A binder for this site has to cover patches of hydrophobic and aromatic surface set among charged side chains, and burying a charge without a partner costs energy. The target is a nitroreductase domain-containing protein from the PS1 clade, and the site spans several helices and their connecting loops. The binder is a 63-residue helical miniprotein. Nothing here has been assayed: all structures and all effects on binding are model predictions.

Target sequence: MTTVSEAILSRRSIRSFLDKPVPPDLISKIITQAARAPSGGNLQPWYVDIVTEDSHKRLLDLIQTKIASNPTGETKHYDFYPSDLPDKYTNRRRATGAGLYEAMGIAYDDKEARWDAMKLNWAFFGAPVGLFFSIDKFMGKNQWCHLGMLMQNISLLAIENGLATCMQEAWAVYSDTMHEFLNLPEERIFYCGMALGYEDKNAPVNKFITKRENITEFVSFID

Starting binder: MEKEPFTEEVFLEKIDELMKYFDDGFIDINDPEVRRKVEEYAEKYIFPSPSNFLDILRFMFPL

Each design makes one mutation in the current lead, initially the starting binder, and is compared with that lead.

With valine in place of Phe59, in the binder's third helix, predicted binding is enhanced. Phenylalanine lies against target Phe80 and Met118. Valine gives up Phe80 but keeps Met118 and the backbone hydrogen bond to target Tyr101. Some contacts fade elsewhere, while the backbone of binder Ile27 gains a hydrogen bond to target Tyr108. A compact side chain may let the binder seat more comfortably. This design becomes the current lead.

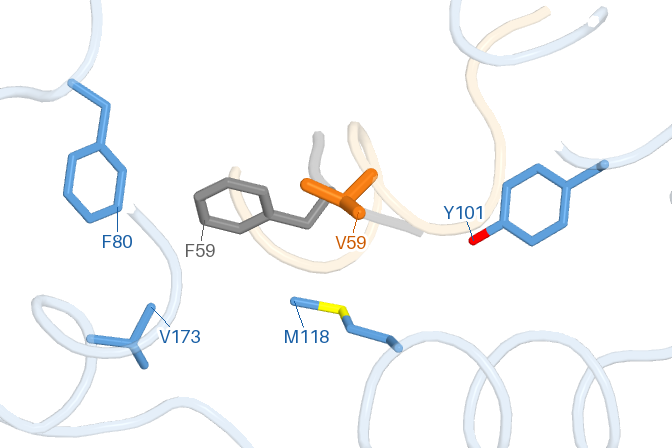
Valine (new, orange) in place of Phe59 (old, gray), with target Phe80, Tyr101, Met118 and Val173 in blue. In every panel, a dashed line is a polar contact in that particular model; the text counts only contacts that most of the models share.

Asparagine in place of Leu63, at the binder's C-terminus, is a predicted improvement on the current lead. Leucine rests against target Ala98 and Tyr108, whereas asparagine leaves them and forms a backbone hydrogen bond to target Arg94. A polar residue plausibly suits a chain end beside an arginine, although that bond does not persist in every later model. The mutation is carried forward alongside Val59.

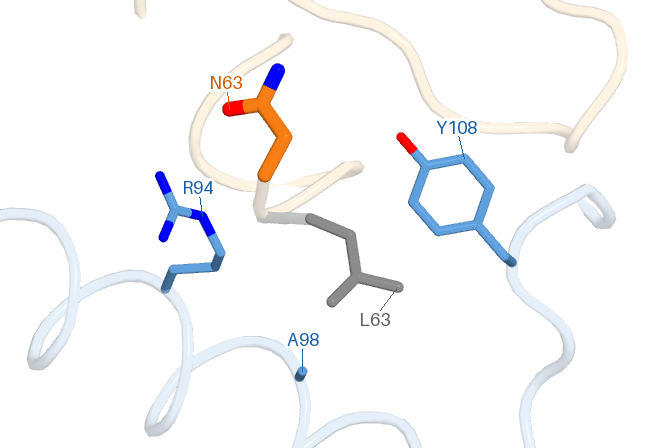
Asparagine in place of Leu63, with target Arg94, Ala98 and Tyr108.

In silico, asparagine in place of Ser49 should leave affinity about the same. Neither residue at this binder loop position makes lasting contact with the target, so exchanging one small polar group for another probably matters little. Binder Ile56 picks up target Thr72, and binder Asn63 loses its bond to target Arg94. The current lead keeps serine.

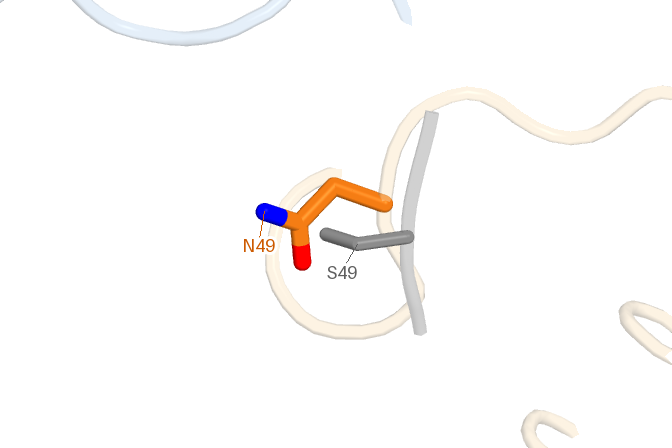
Asparagine in place of Ser49, with no target residue near enough to show.

With phenylalanine in place of Tyr41, in the binder's second helix, predicted affinity goes down. Neither ring engages the target, so the missing hydroxyl presumably acts through the binder's own structure. Binder Asp28 and Asn30 gain contacts around target Arg93 and Arg94, while binder Pro48 loses its contact with target Glu74, and binder Asn52 and Phe53 no longer nestle against target Thr72. Tyrosine stays.

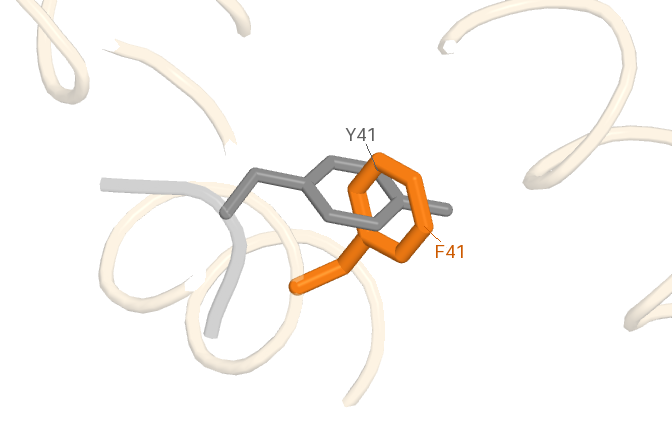
Phenylalanine in place of Tyr41, with the old binder overlaid on the new pose and no target residue near enough to show.

The model says that alanine in place of Phe6 greatly weakens the interface. From the loop before the binder's first helix, phenylalanine covers target Pro71 and Thr72. Alanine only grazes target Ser69, Asn70 and Pro71. A methyl group is probably too small to shield the proline's nonpolar ring, and new contacts from binder Phe47 and Ile56 to target Thr72 do not compensate. The mutation is dropped.

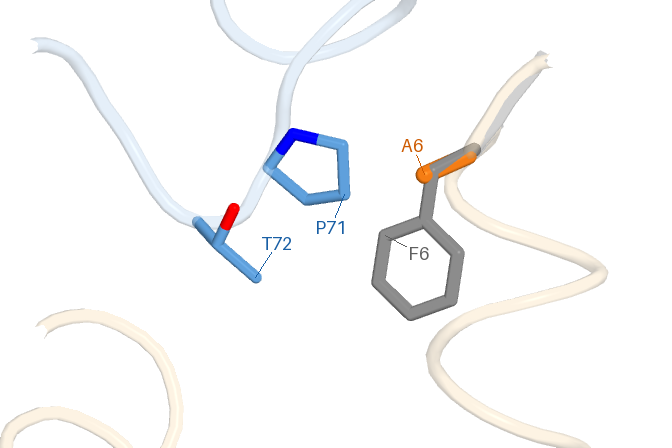
Alanine in place of Phe6, with target Pro71 and Thr72.

The binder with valine in place of Ile15 is predicted to roughly match the current lead. Both residues sit in the first helix and lean on target Lys111, whose long hydrocarbon stem can partner an aliphatic group. Valine has the same branching with one carbon fewer, which seems sufficient. With no clear gain, isoleucine is retained.

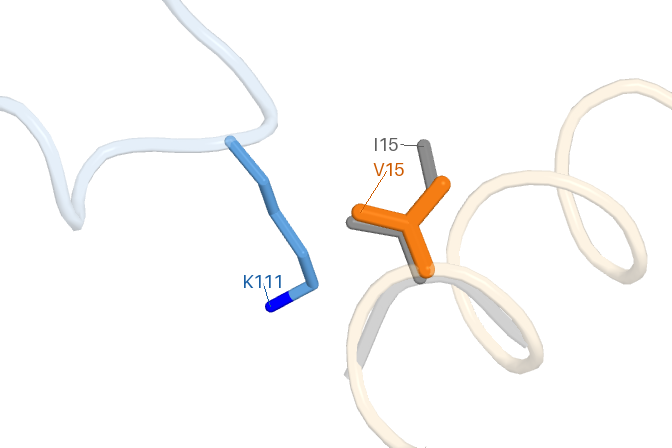
Valine in place of Ile15, with target Lys111.

With threonine in place of Phe11, computed binding is sharply reduced. This first-helix phenylalanine bridges target Pro71, Thr72 and Trp115, while threonine reaches only Trp115. Binder Phe53 also loses target Thr72, and binder Glu8 trades its contact with target Ile67 for closer contact with Trp115. A small polar residue apparently cannot fill the space between the target's loop and its tryptophan. Phe11 stays.

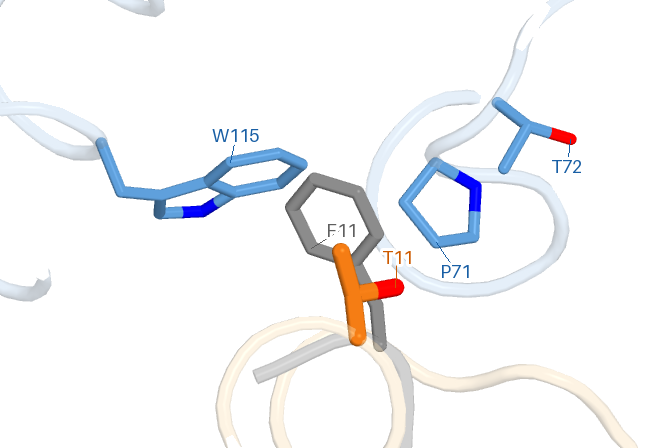
Threonine in place of Phe11, with target Pro71, Thr72 and Trp115.

Leucine in place of Pro48 brings essentially no predicted change from the current lead. Proline, in the loop before the binder's third helix, sits against target Gly73 and Glu74, whereas leucine only brushes target Thr72. New contacts may offset the loss: binder Phe47 meets target Asn70, binder Ser49 forms a backbone hydrogen bond to target Thr72, and binder Leu12 reaches target Glu112. Proline is kept.

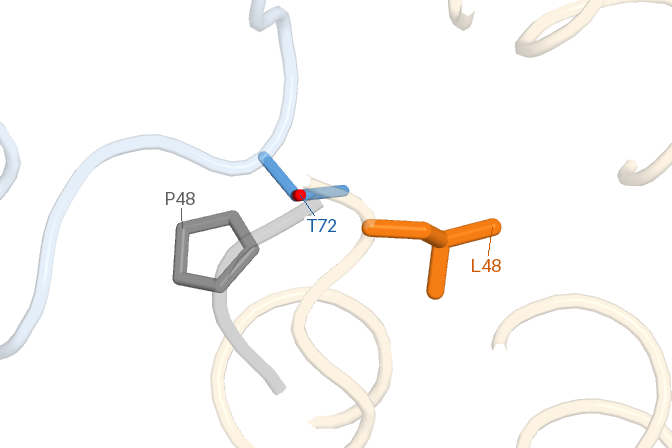
Leucine in place of Pro48, with target Thr72 and the old binder overlaid on the new pose.

In silico, tyrosine in place of Arg58 should lower affinity. This third-helix arginine lies against target Arg93, and tyrosine keeps that contact while removing the pairing of like charges. However, binder Phe26, Ile27 and Phe61 all lose their hold on target Tyr108. The cost of that shift seems to exceed any electrostatic relief, so the current lead is unchanged.

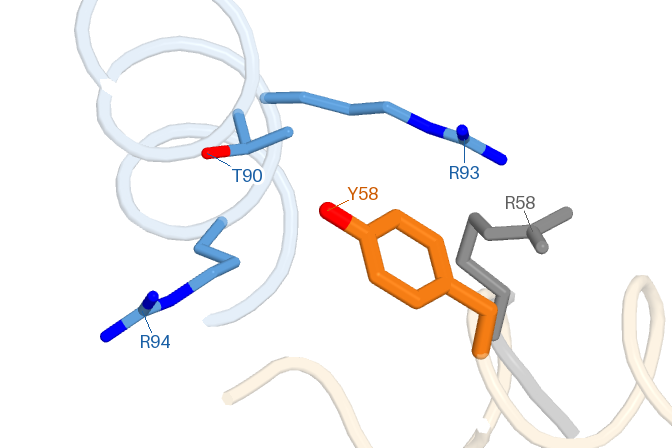
Tyrosine in place of Arg58, with target Thr90, Arg93 and Arg94.

With histidine in place of Phe53, predicted affinity stays about the same. Both rings reach from the third helix to target Thr72, and binder Asn52 adds a contact with target Lys76. Threonine is itself partly polar, which may be why a smaller, more polar ring serves about as well. The mutation is not adopted.

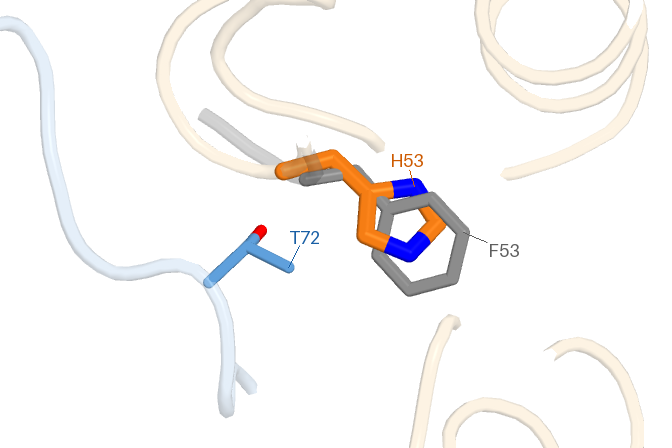
Histidine in place of Phe53, with target Thr72.

The model says that tryptophan in place of Ile15 severely weakens the interface. The indole still touches target Lys111, but binder Phe26 and Ile27 lose target Tyr108, and binder Pro48 loses target Glu74, despite added contacts along the third helix. Since valine is tolerated here, the likely problem is bulk that disturbs how the binder sits. Isoleucine remains.

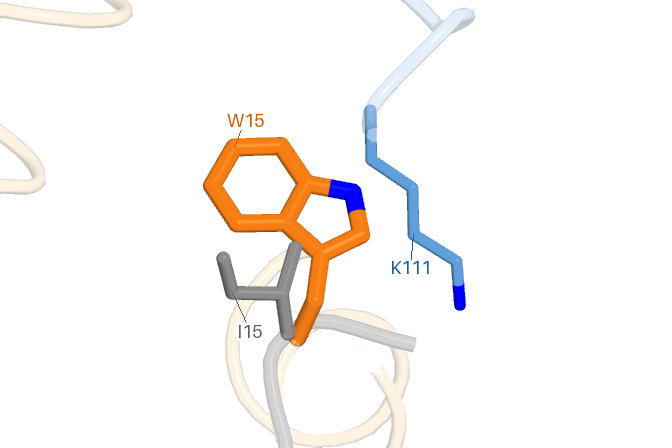
Tryptophan in place of Ile15, with target Lys111.

The binder with leucine in place of Glu8 is expected to underperform the current lead. Near the start of the first helix, glutamate forms a salt bridge with target Lys119, hydrogen bonds to target Trp115 and, through the backbone, to target Ala68, and touches target Ile67. Leucine merely rests on Trp115, which binder Leu12 now loses. Hydrophobic contact seems a poor substitute for this polar network, and Glu8 is kept.

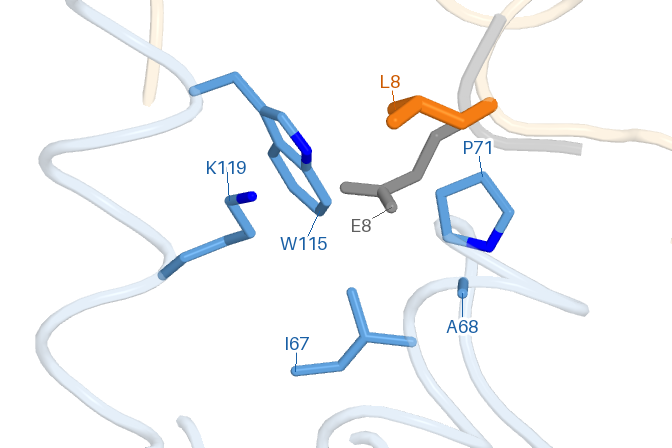
Leucine in place of Glu8, with target Ile67, Ala68, Pro71, Trp115 and Lys119.

With phenylalanine in place of Ile15, predicted binding is strongly reduced. The contact with target Lys111 survives, while binder Met19, one helical turn along, loses target Asp109. That small change hardly explains so large a drop. Taken with the valine and tryptophan results, it suggests room for a branched aliphatic group but not an aromatic ring. The mutation is discarded.

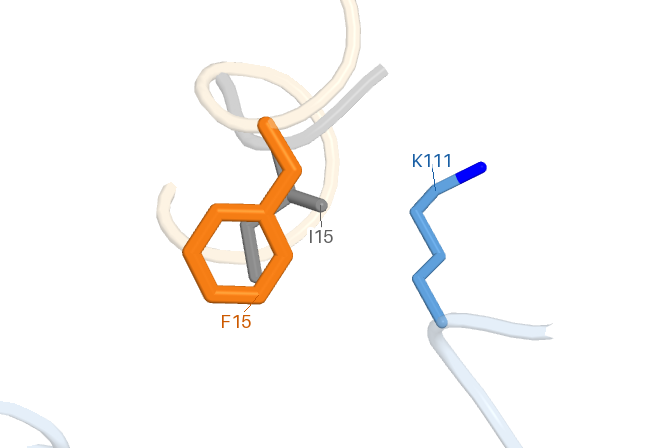
Phenylalanine in place of Ile15, with target Lys111.

Arginine in place of Glu8 is a predicted regression from the current lead. Arginine forms salt bridges with target Glu112 and Asp116, but it gives up glutamate's contacts and brings a positive charge near target Lys119. Binder Leu12 again loses target Trp115, this time meeting target Glu112. As with leucine, losing glutamate's network is the likely cost, and new salt bridges do not repay it. Glutamate stays.

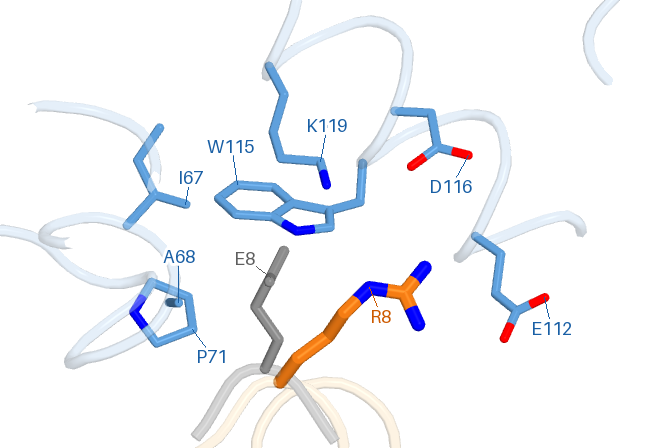
Arginine in place of Glu8, with target Ile67, Ala68, Pro71, Glu112, Trp115, Asp116 and Lys119.

In silico, leucine in place of Phe6 should raise affinity. Leucine still covers target Pro71 but releases target Thr72, which binder Ile56 now touches. That Ile56 contact also appears in poorer designs, so it cannot explain the gain alone. Given the alanine result, the position seems to need substantial hydrophobic bulk, with leucine fitting better than a ring. This design, carrying Leu6, Val59 and Asn63, becomes the current lead.

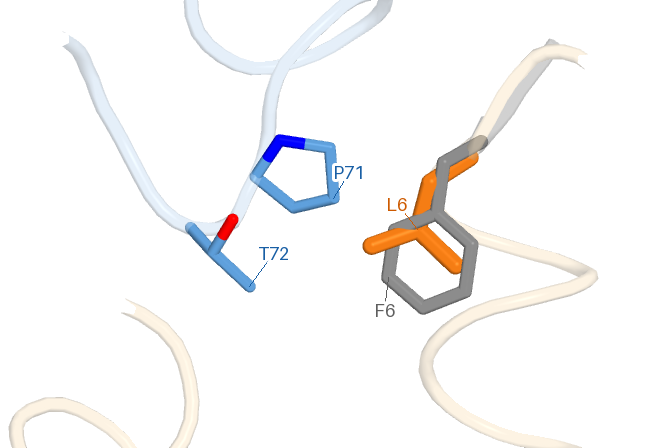
Leucine in place of Phe6, with target Pro71 and Thr72.

With histidine in place of Phe47, predicted affinity goes down. This binder loop phenylalanine only skims target Thr72. Histidine settles against target Asn70, and binder Ser51 loses its hydrogen bond to target Lys76. The phenyl ring may help shape the loop leading into the third helix, though the contacts do not establish this. Phe47 is retained.

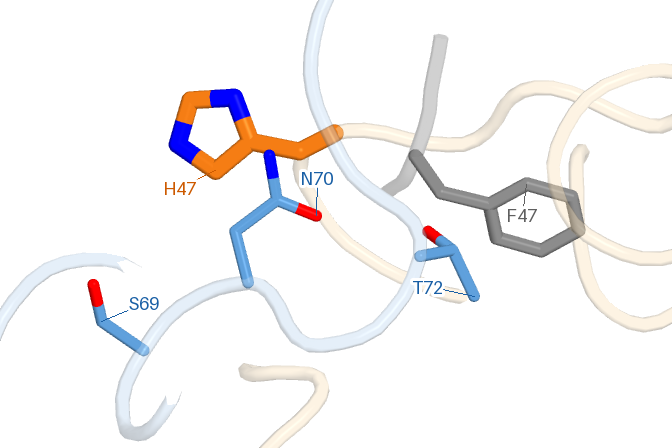
Histidine in place of Phe47, with target Ser69, Asn70 and Thr72.

The model says that methionine in place of Val59 weakens the interface. Methionine keeps valine's contacts with target Tyr101 and Met118 and extends to target Phe80 and Val173, while binder Phe22, Phe26 and Ile56 also gain contacts. Like the original phenylalanine, it reaches farther than valine yet fares worse, suggesting that a compact fit matters more here than added contact. Valine stays.

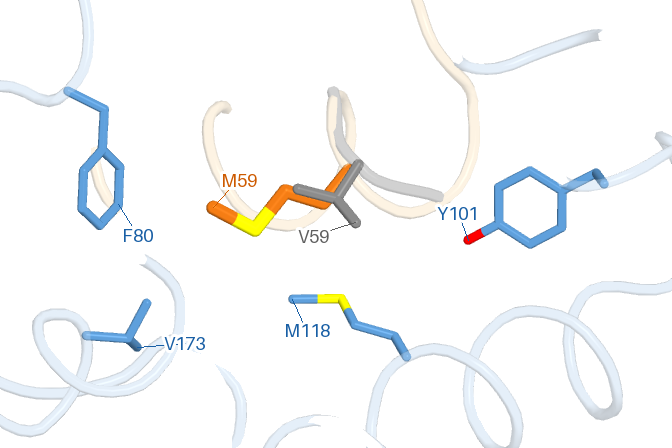
Methionine in place of Val59, with target Phe80, Tyr101, Met118 and Val173.

The best design overall has leucine in place of Phe6, valine in place of Phe59 and asparagine in place of Leu63. It is predicted to bind far better than the starting binder, and its interface is modelled with confidence.

Final binder: MEKEPLTEEVFLEKIDELMKYFDDGFIDINDPEVRRKVEEYAEKYIFPSPSNFLDILRVMFPN

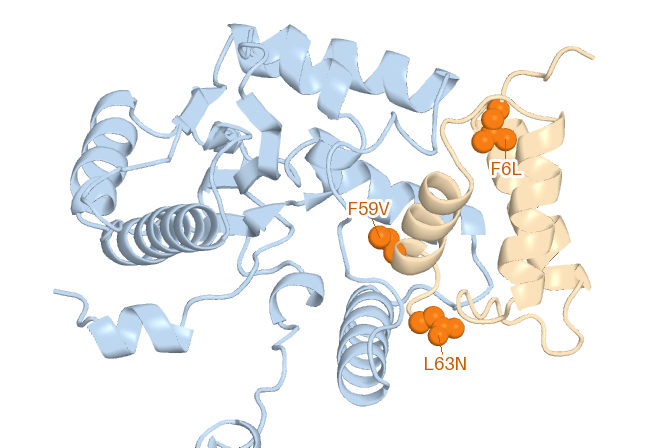
The final complex, with the target in pale blue, the binder in pale orange and the mutated side chains as orange spheres.

Against this target, the predictions favor hydrophobic cover for its Pro71, Thr72 and Trp115, supplied by leucine at binder position 6 and phenylalanine at 11. They favor glutamate at binder position 8, paired with target Lys119 and Trp115, and isoleucine or valine at 15, against target Lys111. At the binder's other end, they prefer compact valine at 59, beside target Met118, and polar asparagine at 63. The best model also retains a salt bridge from binder Asp55 to target Lys76, contacts from binder Ile56 and Met60 to target Trp115, and several contacts with target Tyr108, although Asp55, Ile56 and Met60 are never varied.

Binder positions 48, 49 and 53 tolerate the substitutions tried, whereas Tyr41, Phe47 and Arg58 are better kept. The predictions argue against alanine at 6, threonine at 11, aromatic rings at 15, leucine or arginine at 8, and larger side chains at 59, even when these touch more of the target.